Nanobody variants against a DUF3024 domain-containing protein from Desulfosarcina

Target, a DUF3024 domain-containing protein from Desulfosarcina (possibly one domain of it): MSFSEFELKRIDKLVGTFCRNRVPERARDQLRYSFRVEGQNVIVSEERNRRGKQEGWVVLDIARFRYVKSTRRWKLYWMRISGKWQLYEPCNEDKNLETLIEAIGKDTYGCFFG

Starting nanobody, 125 residues: QVQLVESGGGLVQAGGSLRLACIASGRTFDQYHMAWFRQAPGKEREFVAAIRSKLGRTYYGESVKGRFTISRDNAKNTVYLQMNRLKPEDTAVYFCAADLESRYGIDDPDFILFWGQGTQVTVSS

The two are predicted to dock like this:
Amino acid sequence: MSFSEFELKRIDKLVGTFCRNRVPERARDQLRYSFRVEGQNVIVSEERNRRGKQEGWVVLDIARFRYVKSTRRWKLYWMRISGKWQLYEPCNEDKNLETLIEAIGKDTYGCFFG
Amino acid sequence: QVQLVESGGGLVQAGGSLRLACIASGRTFDQYHMAWFRQAPGKEREFVAAIRSKLGRTYYGESVKGRFTISRDNAKNTVYLQMNRLKPEDTAVYFCAADLESRYGIDDPDFILFWGQGTQVTVSS
């Protein structure tokens, strides 16, 4: 009950488009990105399937956008190897979700995509 | 699509050096982790070296650590493998490999998205 239907559609347009556009068509049977909404969090996951194996998809959460209603700003977190979320210091918050999505795409320090 | 073409293989005496190159075609070379694998006859592909797209972090298989150096030149869409102090057991077909930026290990051949056709390296005694 955290986001309105309008907000969910906007999140799908912005984050969903990022997920769909990142992977070349040839690679989509081995690599895909998805997102899910949990409360005020939008979580992006990387999913991989081994070449020629029938083991299903291995899922790793890589980014989390947290909307803070009191400030109307988004915070950006990345997933450490430890399994703990850490605030992404180079671009840790913004009013516009688009700005944070752009920061993930650049991934200047290899925090999201290695 | 990414296409990878290796070069620089050949015959060399033990103790010698070779430099392999792999030229990648494609629009987004700077988004790929690049690696070298090798395969001797009758053996499985073995991880040799990798270089990440961001920050240039490098990784080496235990058998080549200290002797081989991987590097990349994003302006030329090229990854290199400098092989020094070569041994007969380094004899193999060497494959260039590319994986899209991802958190999974680039040293696992099952996760590699694109392979080159390979270049033969033969080290004689």
């Amino acid at each position: 009950m955290s986001f309105s239907e309008f907000e969910l559609k906007r999140i799908d347009k912005l984050v969903g488009t990022f997920c769909r556009n990142r992977v070349p068509e040839r690679a989509r049977d081995q690599l895909r990105y998805s997102f899910r909404v949990e409360g005020q969090n939008v979580i992006v996951s990387e999913e991989r399937n081994r070449r020629g194996k029938q083991e299903g998809w291995v899922v790793l959460d890589i980014a989390r956008f947290r909307y803070v209603k009191s400030t109307r700003r988004w915070k950006l977190y990345w997933m450490r190897i430890s399994g703990k979320w850490q605030l992404y210091e180079p671009c840790n918050e913004d009013k516009n979700l688009e700005t944070l999505i752009e920061a993930i795409g650049k991934d200047t320090y290899g925090c999201f995509f290695g | 699509q990414v296409q990878l073409v290796e070069s620089g293989g050949g015959l060399v005496q033990a103790g010698g050096s070779l430099r392999l190159a792999c030229i990648a075609s494609g629009r987004t070379f700077d988004q790929y982790h690049m690696a070298w694998f090798r395969q001797a006859p009758g053996k499985e592909r073995e991880f040799v070296a990798a270089i990440r797209s961001k920050l240039g972090r490098t990784y080496y298989g235990e058998s080549v650590k200290g002797r081989f150096t991987i590097s990349r030149d994003n302006a030329k869409n090229t990854v290199y493998l400098q092989m020094n102090r070569l041994k007969p057991e380094d004899t193999a077909v060497y494959f260039c490999a590319a994986d899209l930026e991802s958190r999974y290990g680039i040293d696992d051949p099952d996760f590699i998205l694109f392979w080159g056709q390979g270049t033969q390296v033969t080290v004689s005694s």

Residues are numbered sequentially along each chain as shown, not by an antibody scheme. Structures and binding outcomes alike were computed from models, and nothing here has been tested at the bench.

The site on the target combines positive charge with greasy patches. Arg22, Arg26, Arg48, Arg50, Arg51 and Lys106 supply the charge, and Leu31, Val58, Leu60, Ile62, Phe112 and Phe113 much of the greasy surface. Glu46 and Asp107 are acidic exceptions. In the starting model, the nanobody's CDR3 covered most of this area. Its Asp99 formed a salt bridge with the target's Arg48, its Asp108 formed one with Arg50, and its Phe114 packed against Arg26. CDR1 and CDR2 reached the target's 106–114 loop through His33, Lys54 and Leu55. This design was the first baseline, and each variant below was compared with the baseline of its moment.

1. The first variant joined K54Q in CDR2 to D99Q in CDR3. Together the mutations were predicted to be damaging, and the baseline was kept. Lys54 had hydrogen-bonded through its side chain to the backbone of the target's Lys106, while Asp99 had paired with the target's Arg48. The model did not place this variant reliably, so its new contacts cannot be read. Glutamine carries no charge and could not have kept the salt bridge to Arg48, a likely part of the loss, though the two mutations were not separated.

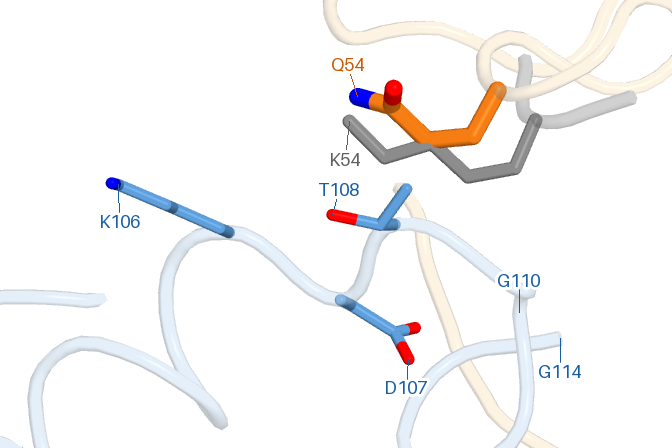
K54Q near the target's Lys106, Asp107, Thr108, Gly110 and Gly114, with the old side chain in gray, the new one in orange and the target in blue. Throughout, dashed lines are the polar contacts of just the one model drawn; the text follows the consensus of the predictions, so the two can differ.

2. Y104E and L113G, both in CDR3, made up the next variant. It was predicted to be tolerated, with binding about level, and the baseline did not change. Tyr104 had packed on the target's Glu46, Arg48, Val58 and Leu60. Glu104 kept only the packing on Leu60, but its backbone hydrogen-bonded to Glu46 and Arg48. Gly113 lost the packing on the target's Ala27 and Gln30, as well as a backbone hydrogen bond to Arg51. Nearby, the nanobody's Glu101 lost its salt bridge with the target's Arg22. The new backbone bonds may have offset some of these losses.

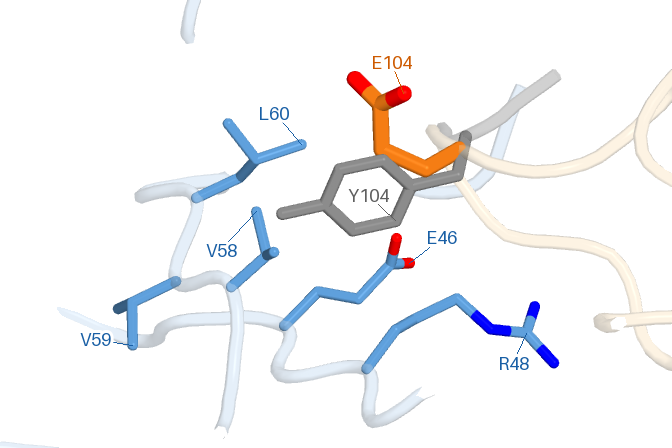
Y104E near the target's Glu46, Arg48, Val58, Val59 and Leu60.

3. Y104H was tested alone, at the same CDR3 position. It was predicted to be advantageous and became the new baseline. His104 still packed on the target's Glu46, Arg48 and Leu60 and gained a side-chain hydrogen bond to Glu46, while the contact with Val58 and the bond to its backbone disappeared. Glu101 again lost its salt bridge with Arg22. Histidine is smaller than tyrosine, which may suit this spot, but the contacts do not settle why the variant gained.

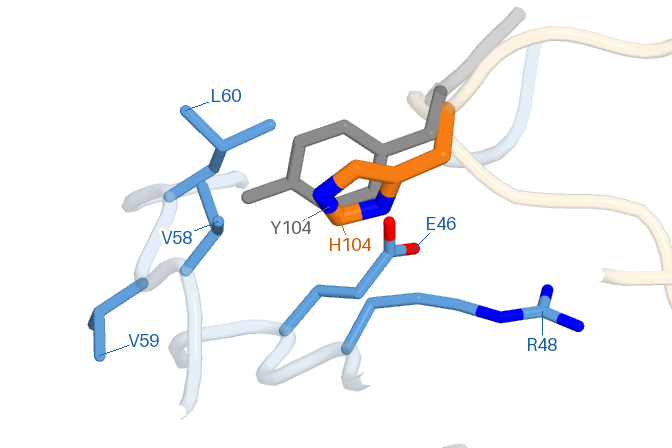
Y104H near the target's Glu46, Arg48, Val58, Val59 and Leu60.

4. In CDR3, S102A was combined with R103V. The pair was predicted to be damaging, so the Y104H design remained the baseline. Ser102 lost its side-chain hydrogen bond to the target's Arg48 but kept the backbone pairing with Phe113. Arg103 had packed on Glu46, Ile62, Phe112 and Phe113, and its side chain had hydrogen-bonded to the backbone of Met79 and Cys111. Val103 kept a backbone bond to Glu46 and packed only on Glu46 and Leu60. Valine is short and nonpolar, so it probably could not replace the arginine's side-chain hydrogen bonds.

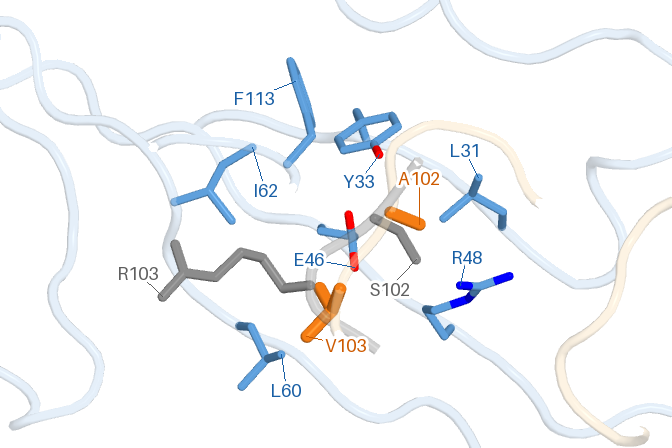
S102A and R103V near the target's Leu31, Tyr33, Glu46, Arg48, Leu60, Ile62 and Phe113.

5. The next variant carried R52Y in CDR2 and D108G in CDR3. The prediction was damaging, and the baseline was unchanged. Arg52 had packed on the target's Gly114, and Asp108 had formed a salt bridge with Arg50. No trustworthy placement came out of the model, leaving the new contacts unknown. Glycine has no charged side chain to pair with Arg50, which may account for part of the result, but the share due to R52Y is unknown.

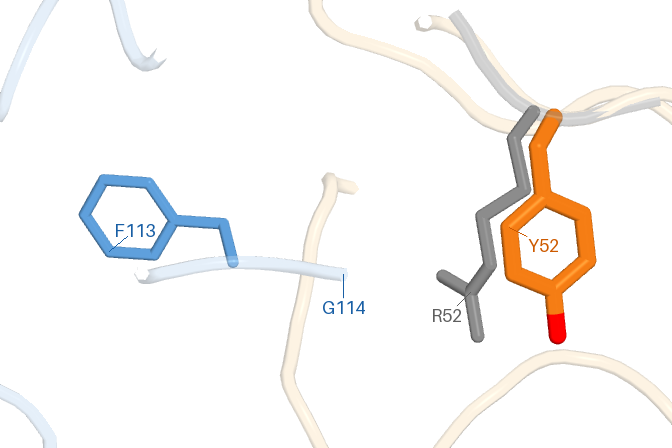
R52Y near the target's Phe113 and Gly114.

6. Y32F in CDR1 and H104L in CDR3 came next. This variant was predicted to be tolerated, neither clearly gaining nor losing, and was not carried forward. Tyr32 had only grazed the target's Pro24, and Phe32 made no lasting contact. Leu104 gave up the side-chain hydrogen bond to Glu46 but made a backbone bond to the same residue, and it packed on Arg48 and Val58. Leucine is nonpolar, so its packing on Val58 may have made up for the lost polar contact.

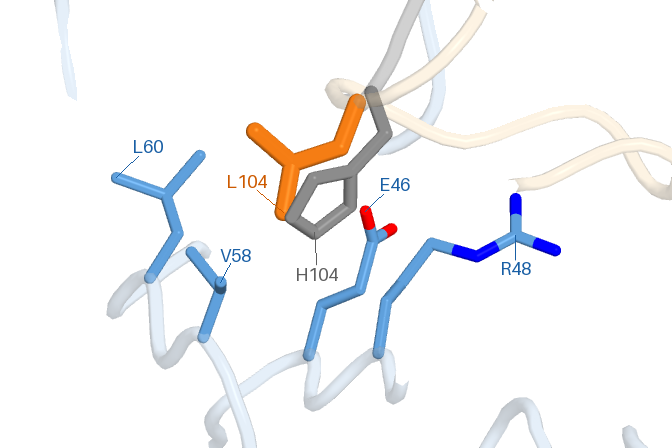
H104L near the target's Glu46, Arg48, Val58 and Leu60.

7. L100W and E101K altered neighbouring CDR3 positions. The outcome was predicted to be close to neutral: tolerated, with no change of baseline. Leu100 had packed on the target's Arg22, Val23 and Leu31, whereas Trp100 packed on Pro24 and Leu31. Lys101 lay close to Arg22, a like charge, but also packed on Phe113. The nanobody's His33 gained a hydrogen bond to the backbone of Phe113. These new contacts may have balanced the repulsion expected between Lys101 and Arg22.

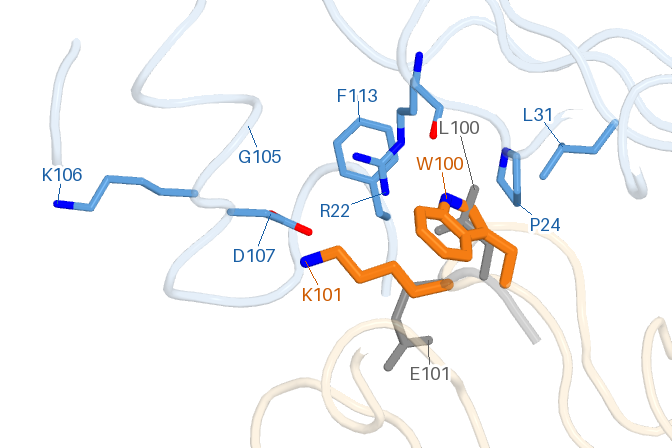
L100W and E101K near the target's Arg22, Pro24, Leu31, Gly105, Lys106, Asp107 and Phe113.

8. K54T in CDR2 was paired with D99L in CDR3. Binding was predicted to suffer heavily; the variant was strongly damaging, and the baseline stayed. In the baseline, Lys54 hydrogen-bonded to the backbone of the target's Lys106 and packed on Asp107, Thr108 and Gly110, while Asp99 held its salt bridge with Arg48. The variant could not be positioned with confidence. Leucine has no charge to offer Arg48, a plausible contributor, although K54T may have mattered just as much.

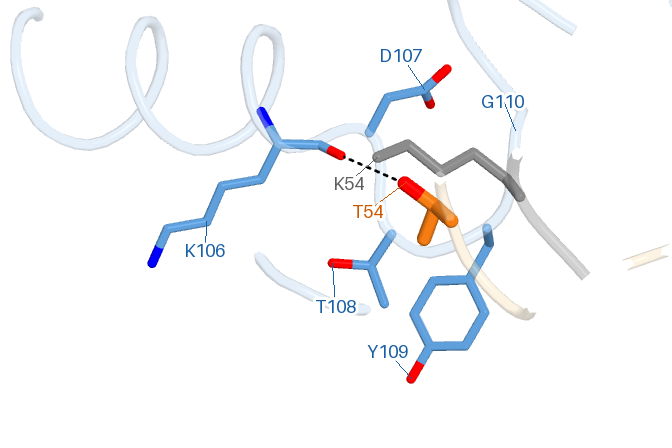
K54T near the target's Lys106, Asp107, Thr108, Tyr109 and Gly110.

9. F111W was a single mutation in CDR3. It was predicted to be tolerated, at about the baseline's level, and was not adopted. Phe111 had packed on the target's Arg48 and Arg50 and made a backbone hydrogen bond to Arg48. Trp111 lost that bond but packed on Asn49 as well as the two arginines. Both side chains are large and aromatic, which probably explains why the exchange made little difference.

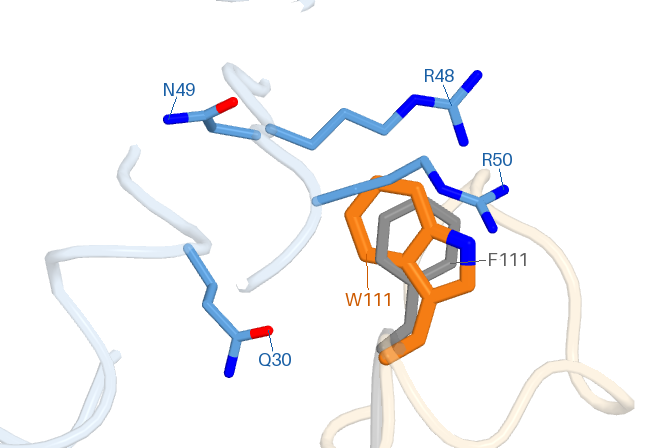
F111W near the target's Gln30, Arg48, Asn49 and Arg50.

10. R52G in CDR2 was combined with R103H in CDR3. The pair was predicted to be strongly advantageous and became the new baseline. Gly52 gave up the packing on the target's Gly114. His103 exchanged the arginine's wide set of contacts for a side-chain hydrogen bond to Glu46 and packing on Leu60 and Phe113. Elsewhere, His33 gained hydrogen bonds to the backbone of Phe113 and Gly114, and Val2 made a backbone bond to Arg26. Histidine is compact, polar and aromatic, so it may suit a spot with both an acid and greasy neighbours, but the gain cannot be assigned to either mutation.

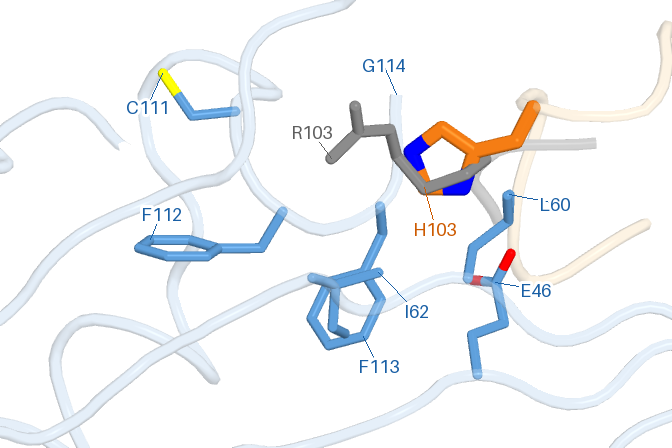
R103H near the target's Glu46, Leu60, Ile62, Cys111, Phe112, Phe113 and Gly114.

11. F114G was made alone, near the end of CDR3. It was predicted to be strongly damaging, and the baseline held. Phe114 had packed on the target's Pro24, Arg26 and Ala27. The model gave no dependable position for the variant, but glycine has no side chain with which to fill that contact, which is probably the main loss.

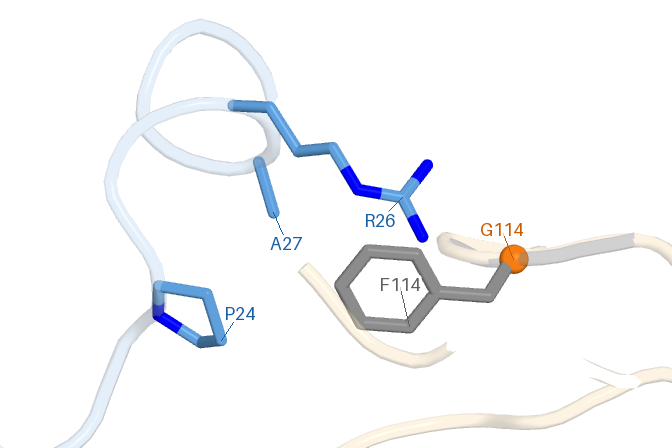
F114G, laid onto the earlier design's pose, near the target's Pro24, Arg26 and Ala27.

12. F114Y changed the same residue, again alone. This mutation too was predicted to be strongly damaging, and it was not kept. The baseline contacts at stake were the same three, and once more the modelled placement was too uncertain to interpret. Tyrosine differs from phenylalanine only by a hydroxyl group, so this position may not accommodate the added polarity or size.

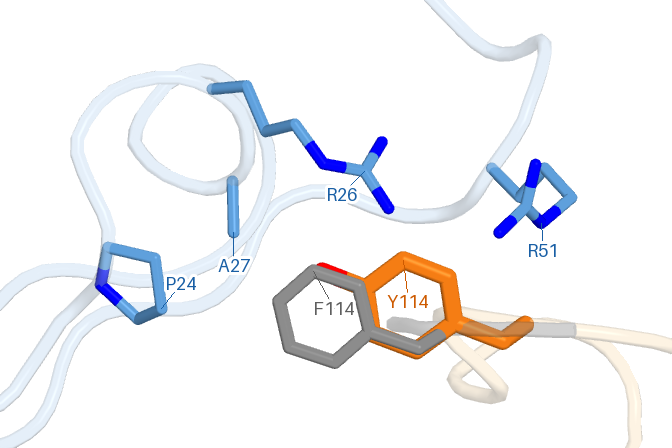
F114Y near the target's Pro24, Arg26, Ala27 and Arg51.

13. G52K in CDR2 and E101S in CDR3 were introduced together. They were predicted to be advantageous, and the variant became the baseline. Lys52 restored packing on the target's Gly114. Glu101 had formed a salt bridge with Arg48 but had also sat beside Glu46, a like charge; Ser101 hydrogen-bonded to Glu46 instead. His103 now hydrogen-bonded to the backbone of Phe112 rather than to Glu46. Relief of the repulsion between the two acids may have helped, although the contribution of G52K was not isolated.

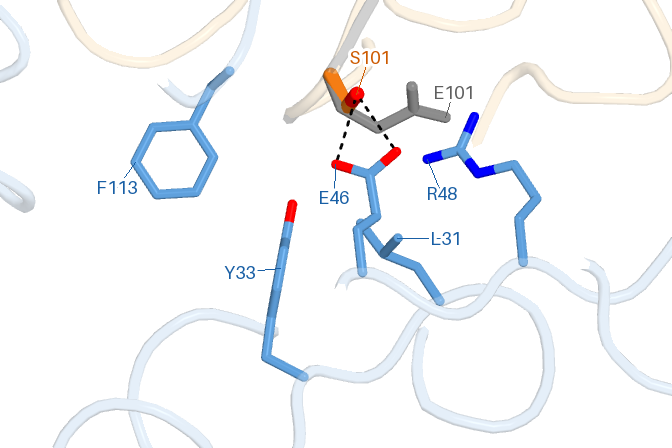
E101S near the target's Leu31, Tyr33, Glu46, Arg48 and Phe113.

14. D99Y and F114Q changed two CDR3 residues. The variant was predicted to be strongly damaging and the baseline was retained. Asp99 lost its salt bridge with the target's Arg48, and Phe114 lost its packing on Pro24, Arg26 and Ala27; neither replacement made a lasting contact. Val2 also lost its backbone bond to Arg26. Tyrosine lacks the negative charge needed to pair with Arg48, a likely part of the damage alongside the change at 114.

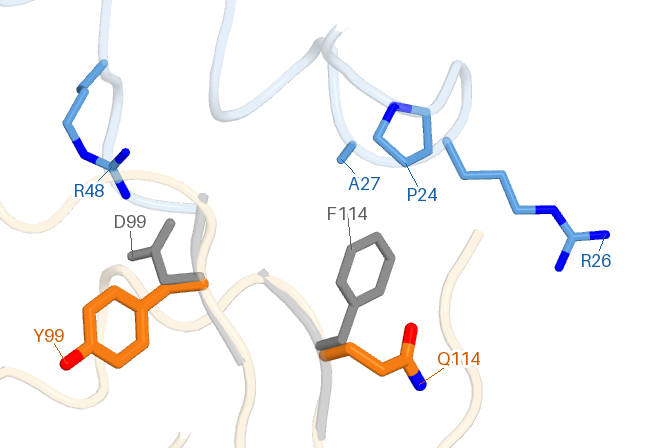
D99Y and F114Q near the target's Pro24, Arg26, Ala27 and Arg48.

15. I112L was a single CDR3 mutation. It was predicted to be tolerated, with no meaningful shift, so the baseline stayed. Ile112 had only just reached the target's Gln30, while Leu112 made a backbone hydrogen bond to Arg51. The two side chains are alike in size and greasiness, which fits the small effect.

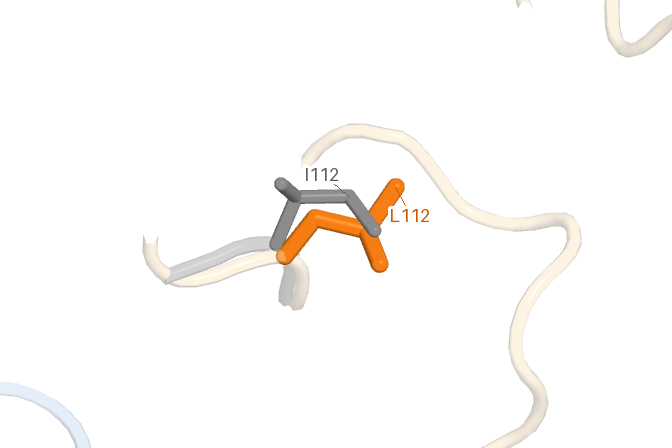
I112L, with no target residue close enough to be drawn.

16. S101F and S102R replaced two adjacent small residues in CDR3. Together they were predicted to be strongly damaging, and the baseline was kept. New contacts were plentiful: Phe101 packed on the target's Gln30, Leu31 and Arg48, and Arg102 packed on Met79, Phe112 and Phe113 and hydrogen-bonded to the backbone of Met79 and Cys111. However, Asp99 lost its salt bridge with Arg48, and Lys54 lost its packing on Thr108. The added bulk may have disturbed these neighbours.

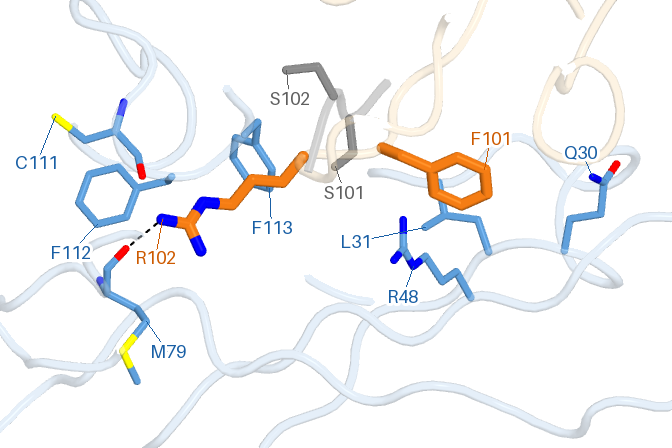
S101F and S102R near the target's Gln30, Leu31, Arg48, Met79, Cys111, Phe112 and Phe113.

17. D99N was combined with L100V in CDR3. The prediction was again strongly damaging, and the baseline did not move. Asn99 only skimmed the target's Arg48 where Asp99 had formed a salt bridge. Val100 kept its packing on Leu31 but exchanged Val23 for Pro24, and Phe114 lost contact with Ala27. Asparagine is close to aspartate in size but uncharged, so the missing charge is a likely factor, with L100V an unresolved second one.

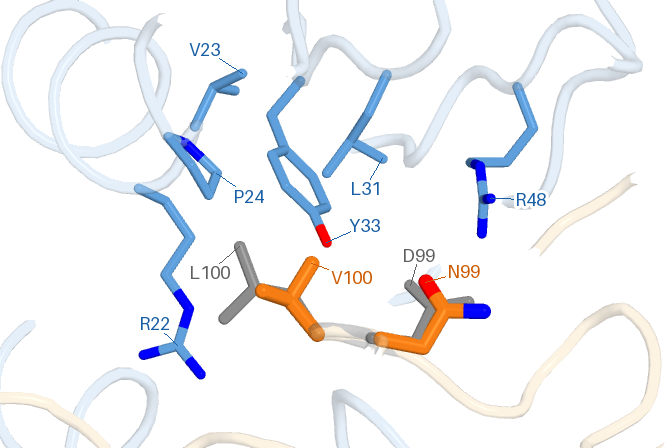
D99N and L100V near the target's Arg22, Val23, Pro24, Leu31, Tyr33 and Arg48.

The best design overall was therefore variant 13, which differs from the start by R52K, E101S, R103H and Y104H. It was predicted to be strongly advantageous relative to the starting nanobody, and its modelled interface was confident.

Final nanobody: QVQLVESGGGLVQAGGSLRLACIASGRTFDQYHMAWFRQAPGKEREFVAAIKSKLGRTYYGESVKGRFTISRDNAKNTVYLQMNRLKPEDTAVYFCAADLSSHHGIDDPDFILFWGQGTQVTVSS

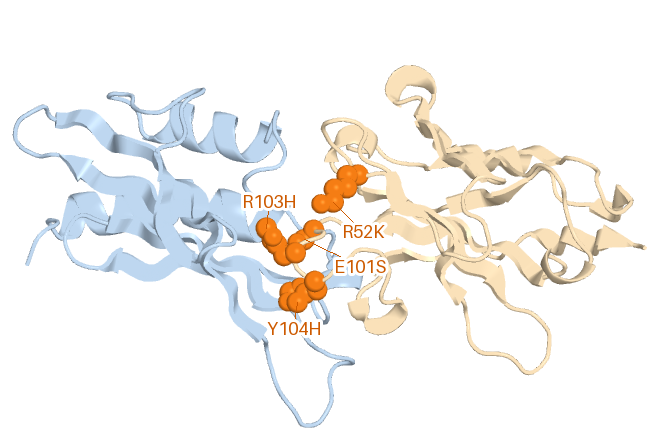
The whole final complex, with the target in pale blue, the nanobody in pale orange and the side chains that differ from the start as orange spheres.

What this target wants from a binder

The predictions favor a CDR3 that meets the target's arginines with acids and its greasy patches with well-fitted side chains. The clearest single position is 114, where phenylalanine packs on Pro24, Arg26 and Ala27. Glycine and tyrosine were each strongly damaging there on their own, and glutamine appeared in another strongly damaging pair. At 99, the predictions favor aspartate, facing Arg48. Glutamine, leucine, tyrosine and asparagine all came with losses, though always beside a second mutation. Asp108, facing Arg50, is worth keeping for a similar reason, on thinner evidence.

Lys54 reaches the 106–110 stretch of the target and is best left alone, although it was changed only together with Asp99. Near Glu46, the predictions favor histidine at 103 and a small polar residue such as serine at 101, avoiding another acid beside Glu46. Both came from paired changes, so their separate worth is uncertain. Position 102 seems best kept small and polar, with the same caution.

Other positions leave more room. Histidine at 104 improved on tyrosine, yet leucine did about as well in a pair. An aromatic residue suits 111, either isoleucine or leucine serves at 112, and lysine at 52 is reasonable but unproven by itself. Above all, the predictions warn against counting contacts alone: large side chains at 101 and 102 made many, yet the salt bridge between Asp99 and Arg48 was lost and the predicted binding fell sharply.